# Fitting a helical minibinder to a hydrophobic patch on Activating signal cointegrator 1

How does a small protein recognize a surface made mostly of hydrocarbon? This site on Activating signal cointegrator 1 offers leucines, phenylalanines, prolines and a valine, with only a few polar groups among them. Burying such side chains is generally favorable, but a binder has to match their shape, and any polar group it covers needs a partner to replace the water it loses.

The target sequence is: MADGGWCLSMHQPWATLLVRGIKRVEGRTWYSSHRGRLWIAAAAKQPSPQEIAEVEAMYRHIYKKDPRFPKDYPTGCLLGCVNMTDCLSQEQFREQFPNTCEESASPFVFICTNAQEMLVKFPMKGKHKISYIDKFLLSLAGPTISCLVRMSKG

The starting binder sequence is: DEDAQYEELASFKIDDIDEIEDIIEILRSMIKQLRRLLEENADDDSPAARKLKRNIKRLLKVILRLLAHFEKKLKKEKAKEAQ

A model of the two together, with the target as the first chain:
């Protein structure tokens, strides 16, 4: 049942940070029962240099060091995927992940692992909630480009 | 193999002109990005770079063939609409 076709749209710079494994959770106001592979798309909105700098500073603070940040944050495209292992309430998140709970204050928190960034991004339109990539795009994304993804966690 | 990858993707029945145009845009973007990656790695002889370049060339073969397939299909579908 672990279908790789579900996709979540996110604003930059958050989207690239997630597929790079720097960002490890995604906060939402709604619960999701989805588990397994989750494709990540970047919404079309361009982040300002100030927005990028603020988010990167937050992660430097969380990690107490300078992670290797991406050189760019492309928009309007499919970026890669993560494995969504759980959807926790904020209370559960603070209880189970006390060292990373600083990362999100949202009512619900998606726990993401095994981040994989595609080296070749697909132009595509974003959506507000988890949606389904059609079968053609999934067939193109999965077998055709899987050999060109960057593994950020072993 | 590349032939099997092409056949699987080409076998999708996609007749909507707007959908075909979207696919063509994706394929053209992929080709541009893949060629850029080859250029960026042209002088890198490391084992990792050689493997990457081989994978890119194999993928380009499939993507170029798919582009031709969908460009032909678009022309055919537009001709039907003009009737």

Every structure here is predicted, and every change in binding is a computational model's judgment of that structure, with nothing measured.

The site has a loop running from L119 to P123 and a largely helical stretch from K135 to C147, followed by L148. The binder has 83 residues, so all higher numbers belong to the target. Its first helix lies against the helical stretch, its second reaches from F136 to the loop, and its third meets F136 at one end and C147 and L148 toward the other. Each round mutates the parent sequence, meaning the best design so far.

## Around target P143

What happens with Q5->M in the binder's first helix and I14->A in the loop that follows it? The design is more likely to bind, by the model. Q5 only grazes target P143, whereas M5 rests against it, plausibly because a flexible, nonpolar side chain suits the proline ring. A14 gives up the contact that I14 makes with target F136.

Elsewhere, binder E8 gains a hydrogen bond to S139, and binder E19 no longer sits near the like charge of D134, while I26 eases away from F122 and M30 from L140. This round cannot divide the credit between the mutations, and both enter the parent sequence.

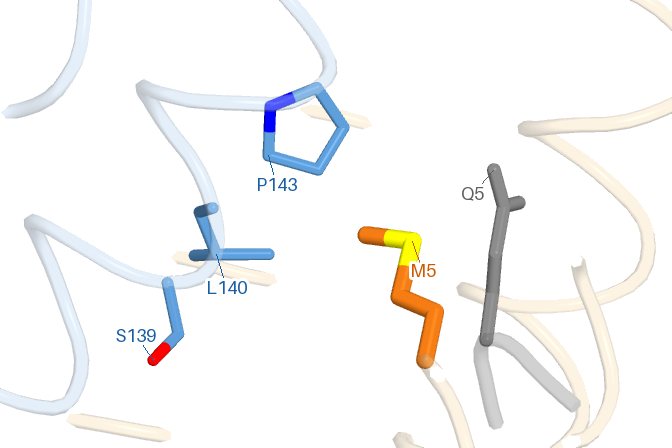
Q5->M beside target S139, L140 and P143, with the old side chain gray, the new one orange and the target's residues blue. Here and below, any dashes link polar atoms that lie close in one sampled model; only those that persist from model to model count as bonds in the text.

What about M5->S together with L59->A in the third helix? By the model, this pair is far less likely to bind. In the parent sequence, M5 covers target P143 and L59 leans on L148, but the variant cannot be placed reliably on the target. Lost hydrophobic surface is a reasonable explanation, although either mutation could be responsible. Neither is kept.

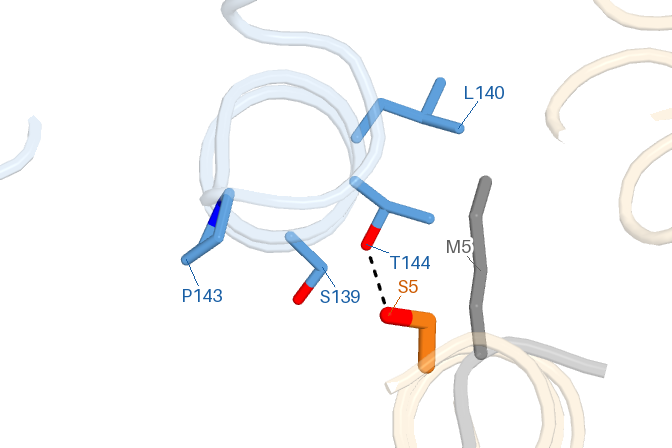
M5->S with target S139, L140, P143 and T144.

## Between the target's loop and helix

How does M30->H, in the second helix, fare? It leaves the design far less likely to bind in the model, so M30 stays. The methionine lies against target V120 and F122. Histidine keeps F122, reaches L140 and forms a hydrogen bond to T144, but lets go of V120.

The effects spread: binder F12 and E19 meet target Y132, and I26 meets F136, while L37 leaves L119 and the hydrogen bonds from E8 to S139 and from N55 to the C147 backbone disappear. A rigid, polar ring seems to shift the whole interface, at a cost its own hydrogen bond does not repay.

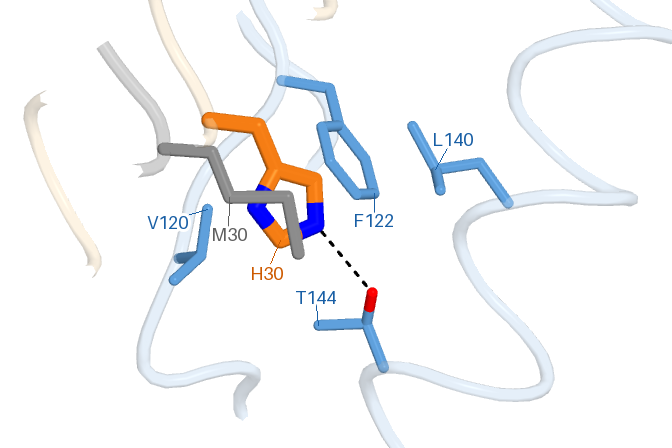
M30->H among target V120, F122, L140 and T144.

And L27->R, a turn earlier on the same helix? The model finds this variant much less likely to bind, and it is dropped. L27 only brushes target F136, yet with arginine there is no dependable arrangement of the complex. The charge may be hard to accommodate in nonpolar surroundings, or the leucine may support the binder's own fold.

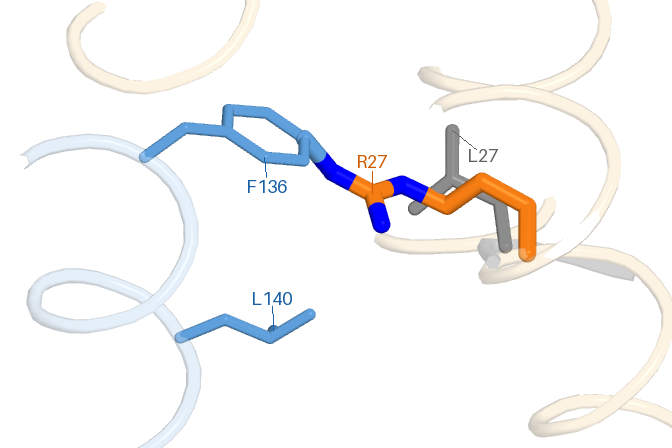
L27->R near target F136 and L140.

What follows from L9->N in the first helix with I26->Y in the second? Binding becomes far less likely, according to the model, and the parent sequence stands. L9 spans target F136, S139 and L140. Asparagine retains F136 and hydrogen-bonds to S139, but loses L140, and binder E8 loses its own bond to S139. Y26 settles on P123, where I26 lightly touches F122, P123 and L140, and binder Q33 gains contact with K121. Thinner nonpolar cover at position 9 is a plausible cause, though the tyrosine may contribute.

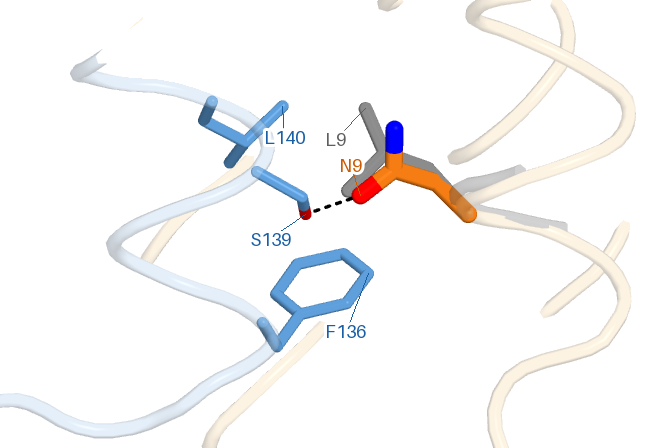
L9->N facing target F136, S139 and L140.

## Along the target loop, L119 to P123

Suppose the third helix takes both L52->F and L59->G: what then? The result is far less likely to bind, by the model, and is set aside. L52 ordinarily meets target L119 and L59 meets L148, but the variant's placement is too uncertain to read contacts from. Glycine removes a side chain and tends to destabilize helices, while phenylalanine may crowd its neighbors. The round does not distinguish these possibilities.

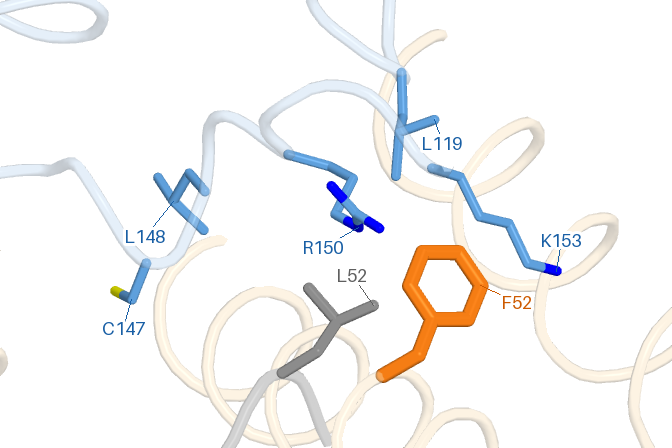
L52->F with target L119, C147, L148, R150 and K153.

What do Q33->A and L34->I do, side by side in the second helix? Together they make the design much less likely to bind in the model, and neither carries forward. Both original residues press against target V120, and Q33 also hydrogen-bonds to the backbone of K121. No trustworthy complex emerges for the variant. Alanine cannot make that side-chain bond, and isoleucine branches closer to the backbone than leucine, so either could spoil the fit.

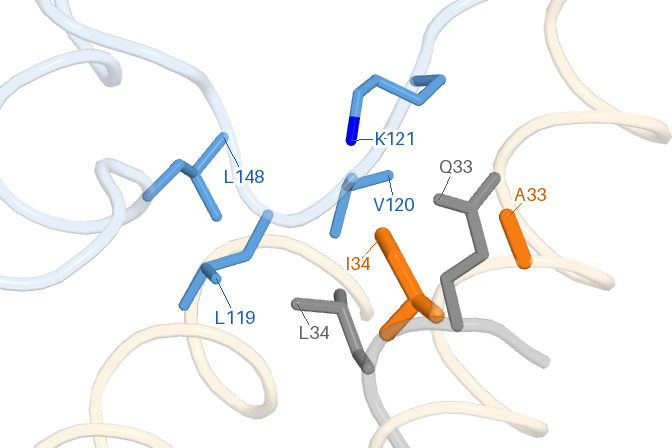
Q33->A and L34->I beside target L119, V120, K121 and L148.

How about D1->G at the binder's tip, with I26->V in the second helix? The model sees the design as about equally likely to bind, and the parent sequence is unchanged. Position 1 has no lasting contact with the target in either form. V26 skims F122, P123 and L140 much as isoleucine does, and also L137, suggesting that a slightly smaller nonpolar side chain suffices for this loose contact.

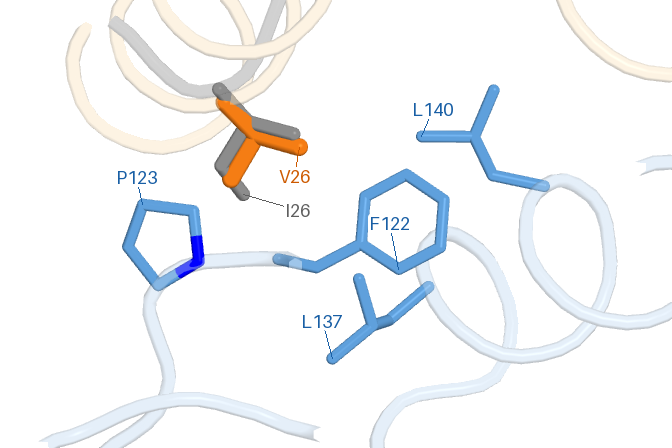
I26->V near target F122, P123, L137 and L140.

## The target's helical face, K135 to L148

What comes of pairing L9->R in the first helix with L27->F in the second? This design is far less likely to bind, by the model, and is discarded. The parent's L9 sits against target F136, S139 and L140, with L27 at the edge of F136, while the variant has no reliably predicted position. Arginine would bring charge onto a largely nonpolar patch and phenylalanine would add bulk nearby, but their effects cannot be separated.

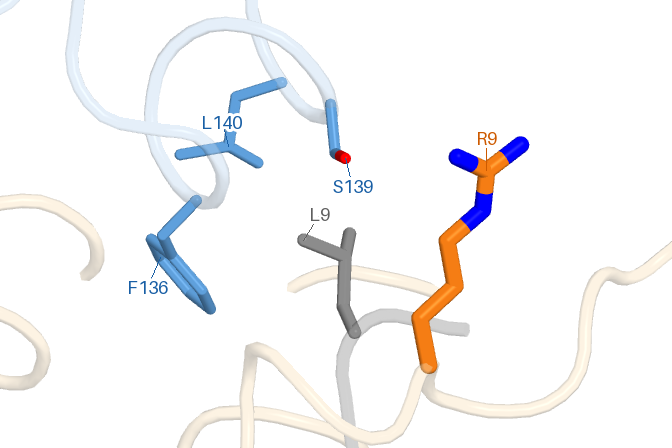
L9->R with target F136, S139 and L140, the variant laid onto the earlier design's pose.

Where does F12->E, in the loop after the first helix, leave the design? It is about as likely to bind as before, by the model, and F12 is retained. Phenylalanine contacts target K135 and F136, whereas glutamate contacts only F136, with no salt bridge to the lysine evident. Perhaps this position is exposed enough for the charge to stay in water while the side chain's carbons touch the target's ring.

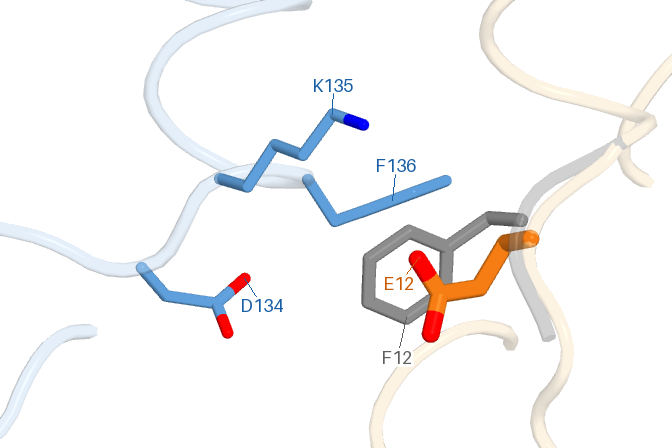
F12->E beside target D134, K135 and F136.

What is the effect of M5->W in the first helix plus L37->F in the second? The model judges binding far less likely, so neither is adopted. W5 keeps the contact with target P143, adds L140 and hydrogen-bonds to the S139 backbone. F37 meets L119, as leucine does. However, the bonds from binder E8 to S139 and from N55 to the C147 backbone are lost. One or both larger rings may nudge the helices out of position, which would explain why local gains do not help.

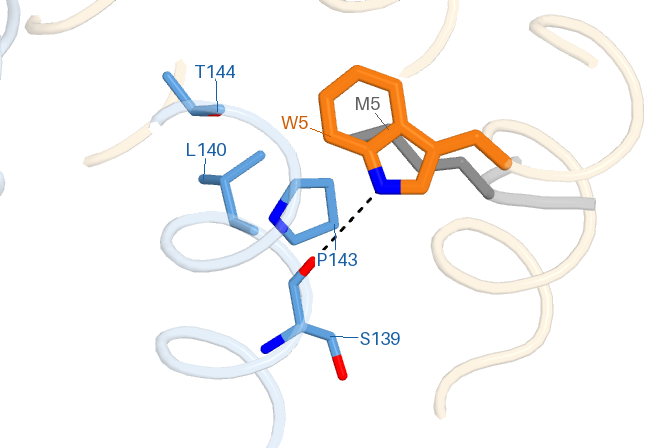
M5->W with target S139, L140, P143 and T144.

What does L59->M do on its own in the third helix? The design becomes more likely to bind, by the model, and M59 joins the parent sequence. Leucine contacts target L148, and methionine holds that contact while extending to P143. Its longer, unbranched chain apparently bridges the two. A need for nonpolar reach here also fits the alanine and glycine variants, though each of those carries a second mutation.

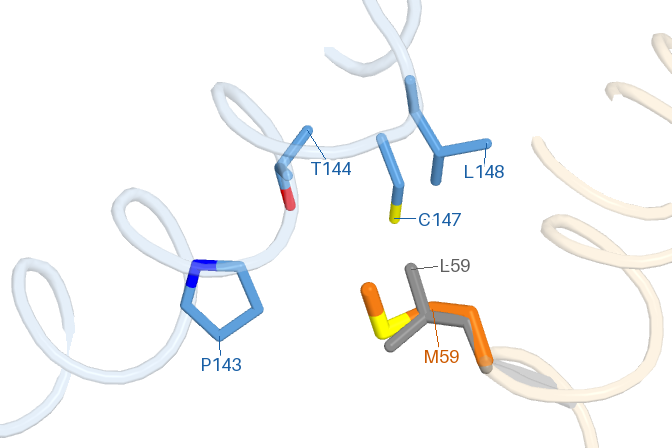
L59->M among target P143, T144, C147 and L148.

How do L9->F in the first helix and E71->K in the third play out? In the model, the variant is less likely to bind, and it is not kept. F9 maintains contact with target S139 and L140 but loses F136, while binder M30 gains L140. Position 71 has no persistent target contact with either charge. The contacts point toward position 9, although this pairing cannot exclude an indirect effect of the charge reversal.

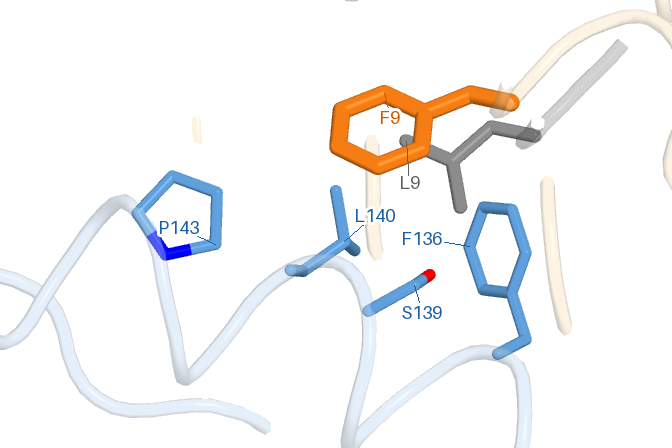
L9->F beside target F136, S139, L140 and P143.

What if A14->I restores the binder's original loop residue? The modelled likelihood of binding hardly moves, and A14 remains. Alanine makes no stable contact, while isoleucine just reaches target F136; binder F12 also gains S139, and M30 gains L140. Since either residue serves here, Q5->M is probably the main source of the first round's gain, though the parent sequence has changed since then.

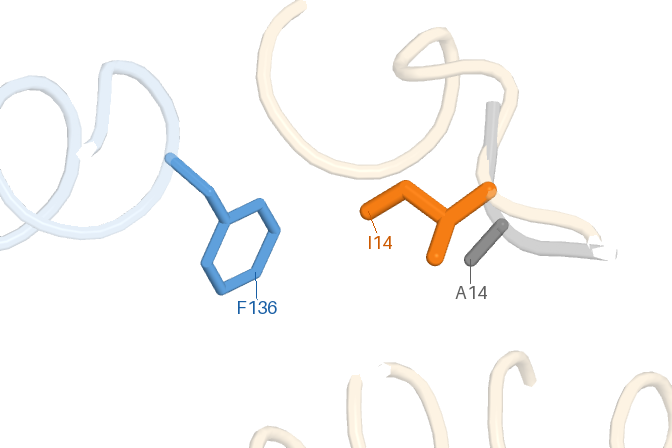
A14->I near target F136.

## The target backbone at K121 and C147

What happens when the second helix carries Q33->M alone? By the model, the design is far less likely to bind, so Q33 stays. Methionine still lies against target V120 and also touches K121, but it cannot reproduce glutamine's hydrogen bond to the K121 backbone. The side chains are similar in size, which makes that bond the likeliest difference. Even on a greasy surface, a covered backbone group needs a polar partner.

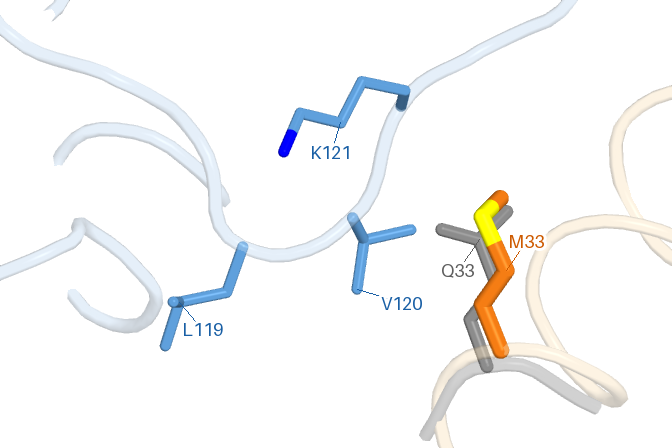
Q33->M alongside target L119, V120 and K121.

And how does N55->E fare in the third helix? The design is roughly as likely to bind as its parent, by the model, and N55 is left in place. Asparagine rests on target C147 and hydrogen-bonds to its backbone. Glutamate makes only glancing contact with C147 and L148, while binder L27 gains L140. That new contact may compensate, or water may readily replace the bond. Backbone hydrogen bonds evidently differ in their predicted worth.

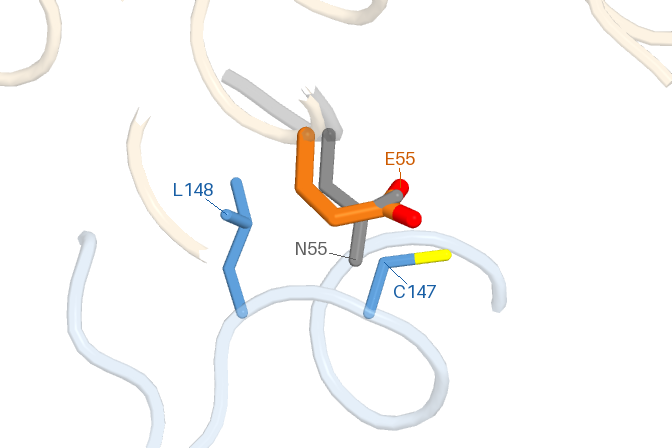
N55->E next to target C147 and L148.

## Around target L140

What does I63->A, in the third helix, bring? It makes the design more likely to bind, by the model, and becomes part of the parent sequence. I63 only just reaches target L140, and alanine has no regular target contact, but binder M30 now settles against L140. Removing bulk may let the neighboring side chains fit better. The contacts do not fully explain the gain, since M30 also meets L140 in variants that bring no improvement.

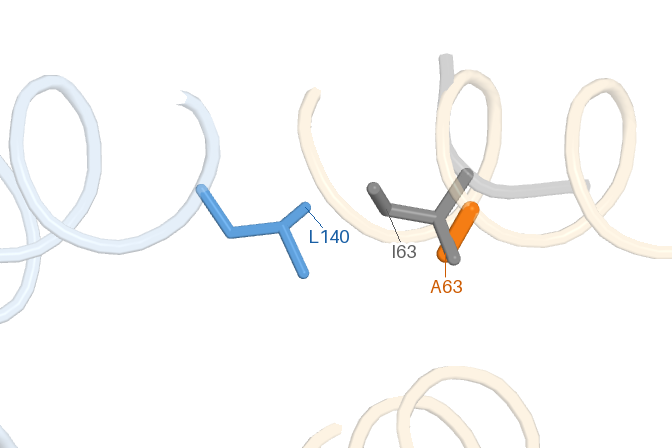
I63->A near target L140.

How does the first helix take L9->F as a single mutation? Binding is far less likely in the model's estimate, and L9 is retained. Phenylalanine again touches target S139 and L140 while losing F136. Binder M5 also loses contact with L140, and E8 loses its bond to S139. Here the cost belongs to position 9 alone. Taken with the asparagine and arginine variants, this suggests a need for both leucine's nonpolar character and its shape.

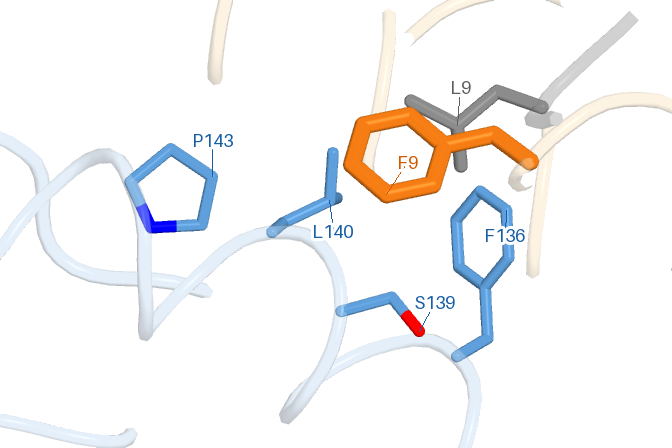
L9->F facing target F136, S139, L140 and P143.

## The whole interface

The best design carries Q5->M, I14->A, L59->M and I63->A. By the model, it is far more likely to bind than the starting binder, and its interface is predicted with confidence.

Its sequence is: DEDAMYEELASFKADDIDEIEDIIEILRSMIKQLRRLLEENADDDSPAARKLKRNIKRMLKVALRLLAHFEKKLKKEKAKEAQ

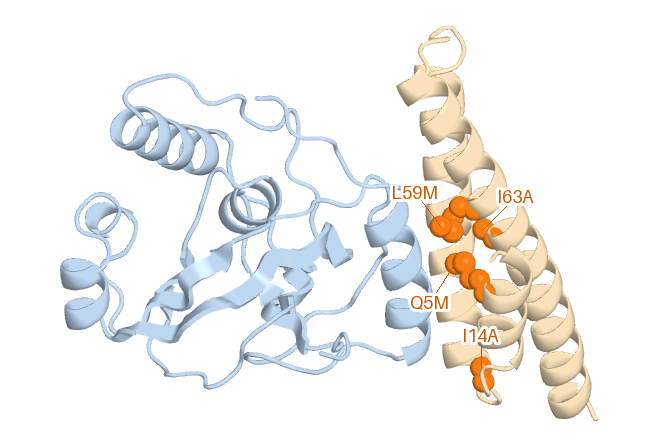
The whole final complex, with the target pale blue, the binder pale orange and the side chains that differ from the start as orange spheres.

So what does this target want from a binder? The predictions favor aliphatic side chains of the right shape: leucine at binder position 9 across F136, S139 and L140, methionine at 30 between V120, F122 and L140, and methionines at 59 and probably 5 around P143. They also favor glutamine at 33 for the K121 backbone and a small residue at 63. Binder I23 and F70 on F136, L34 on V120, and L37 and L52 on L119 complete the surface, though their individual contributions are untested. Positions 1, 12, 14, 26 and 55 each tolerate at least one alternative.

The predictions argue against an aromatic ring at 9, arginine at 27, histidine at 30 and loss of the amide at 33. Less directly, paired mutations warn against polar residues at 9, very short ones at 5 and 59, and large rings at 5, 26, 27, 37 and 52. Overall, they favor a closely fitted nonpolar surface that preserves the hydrogen bond to the target's loop.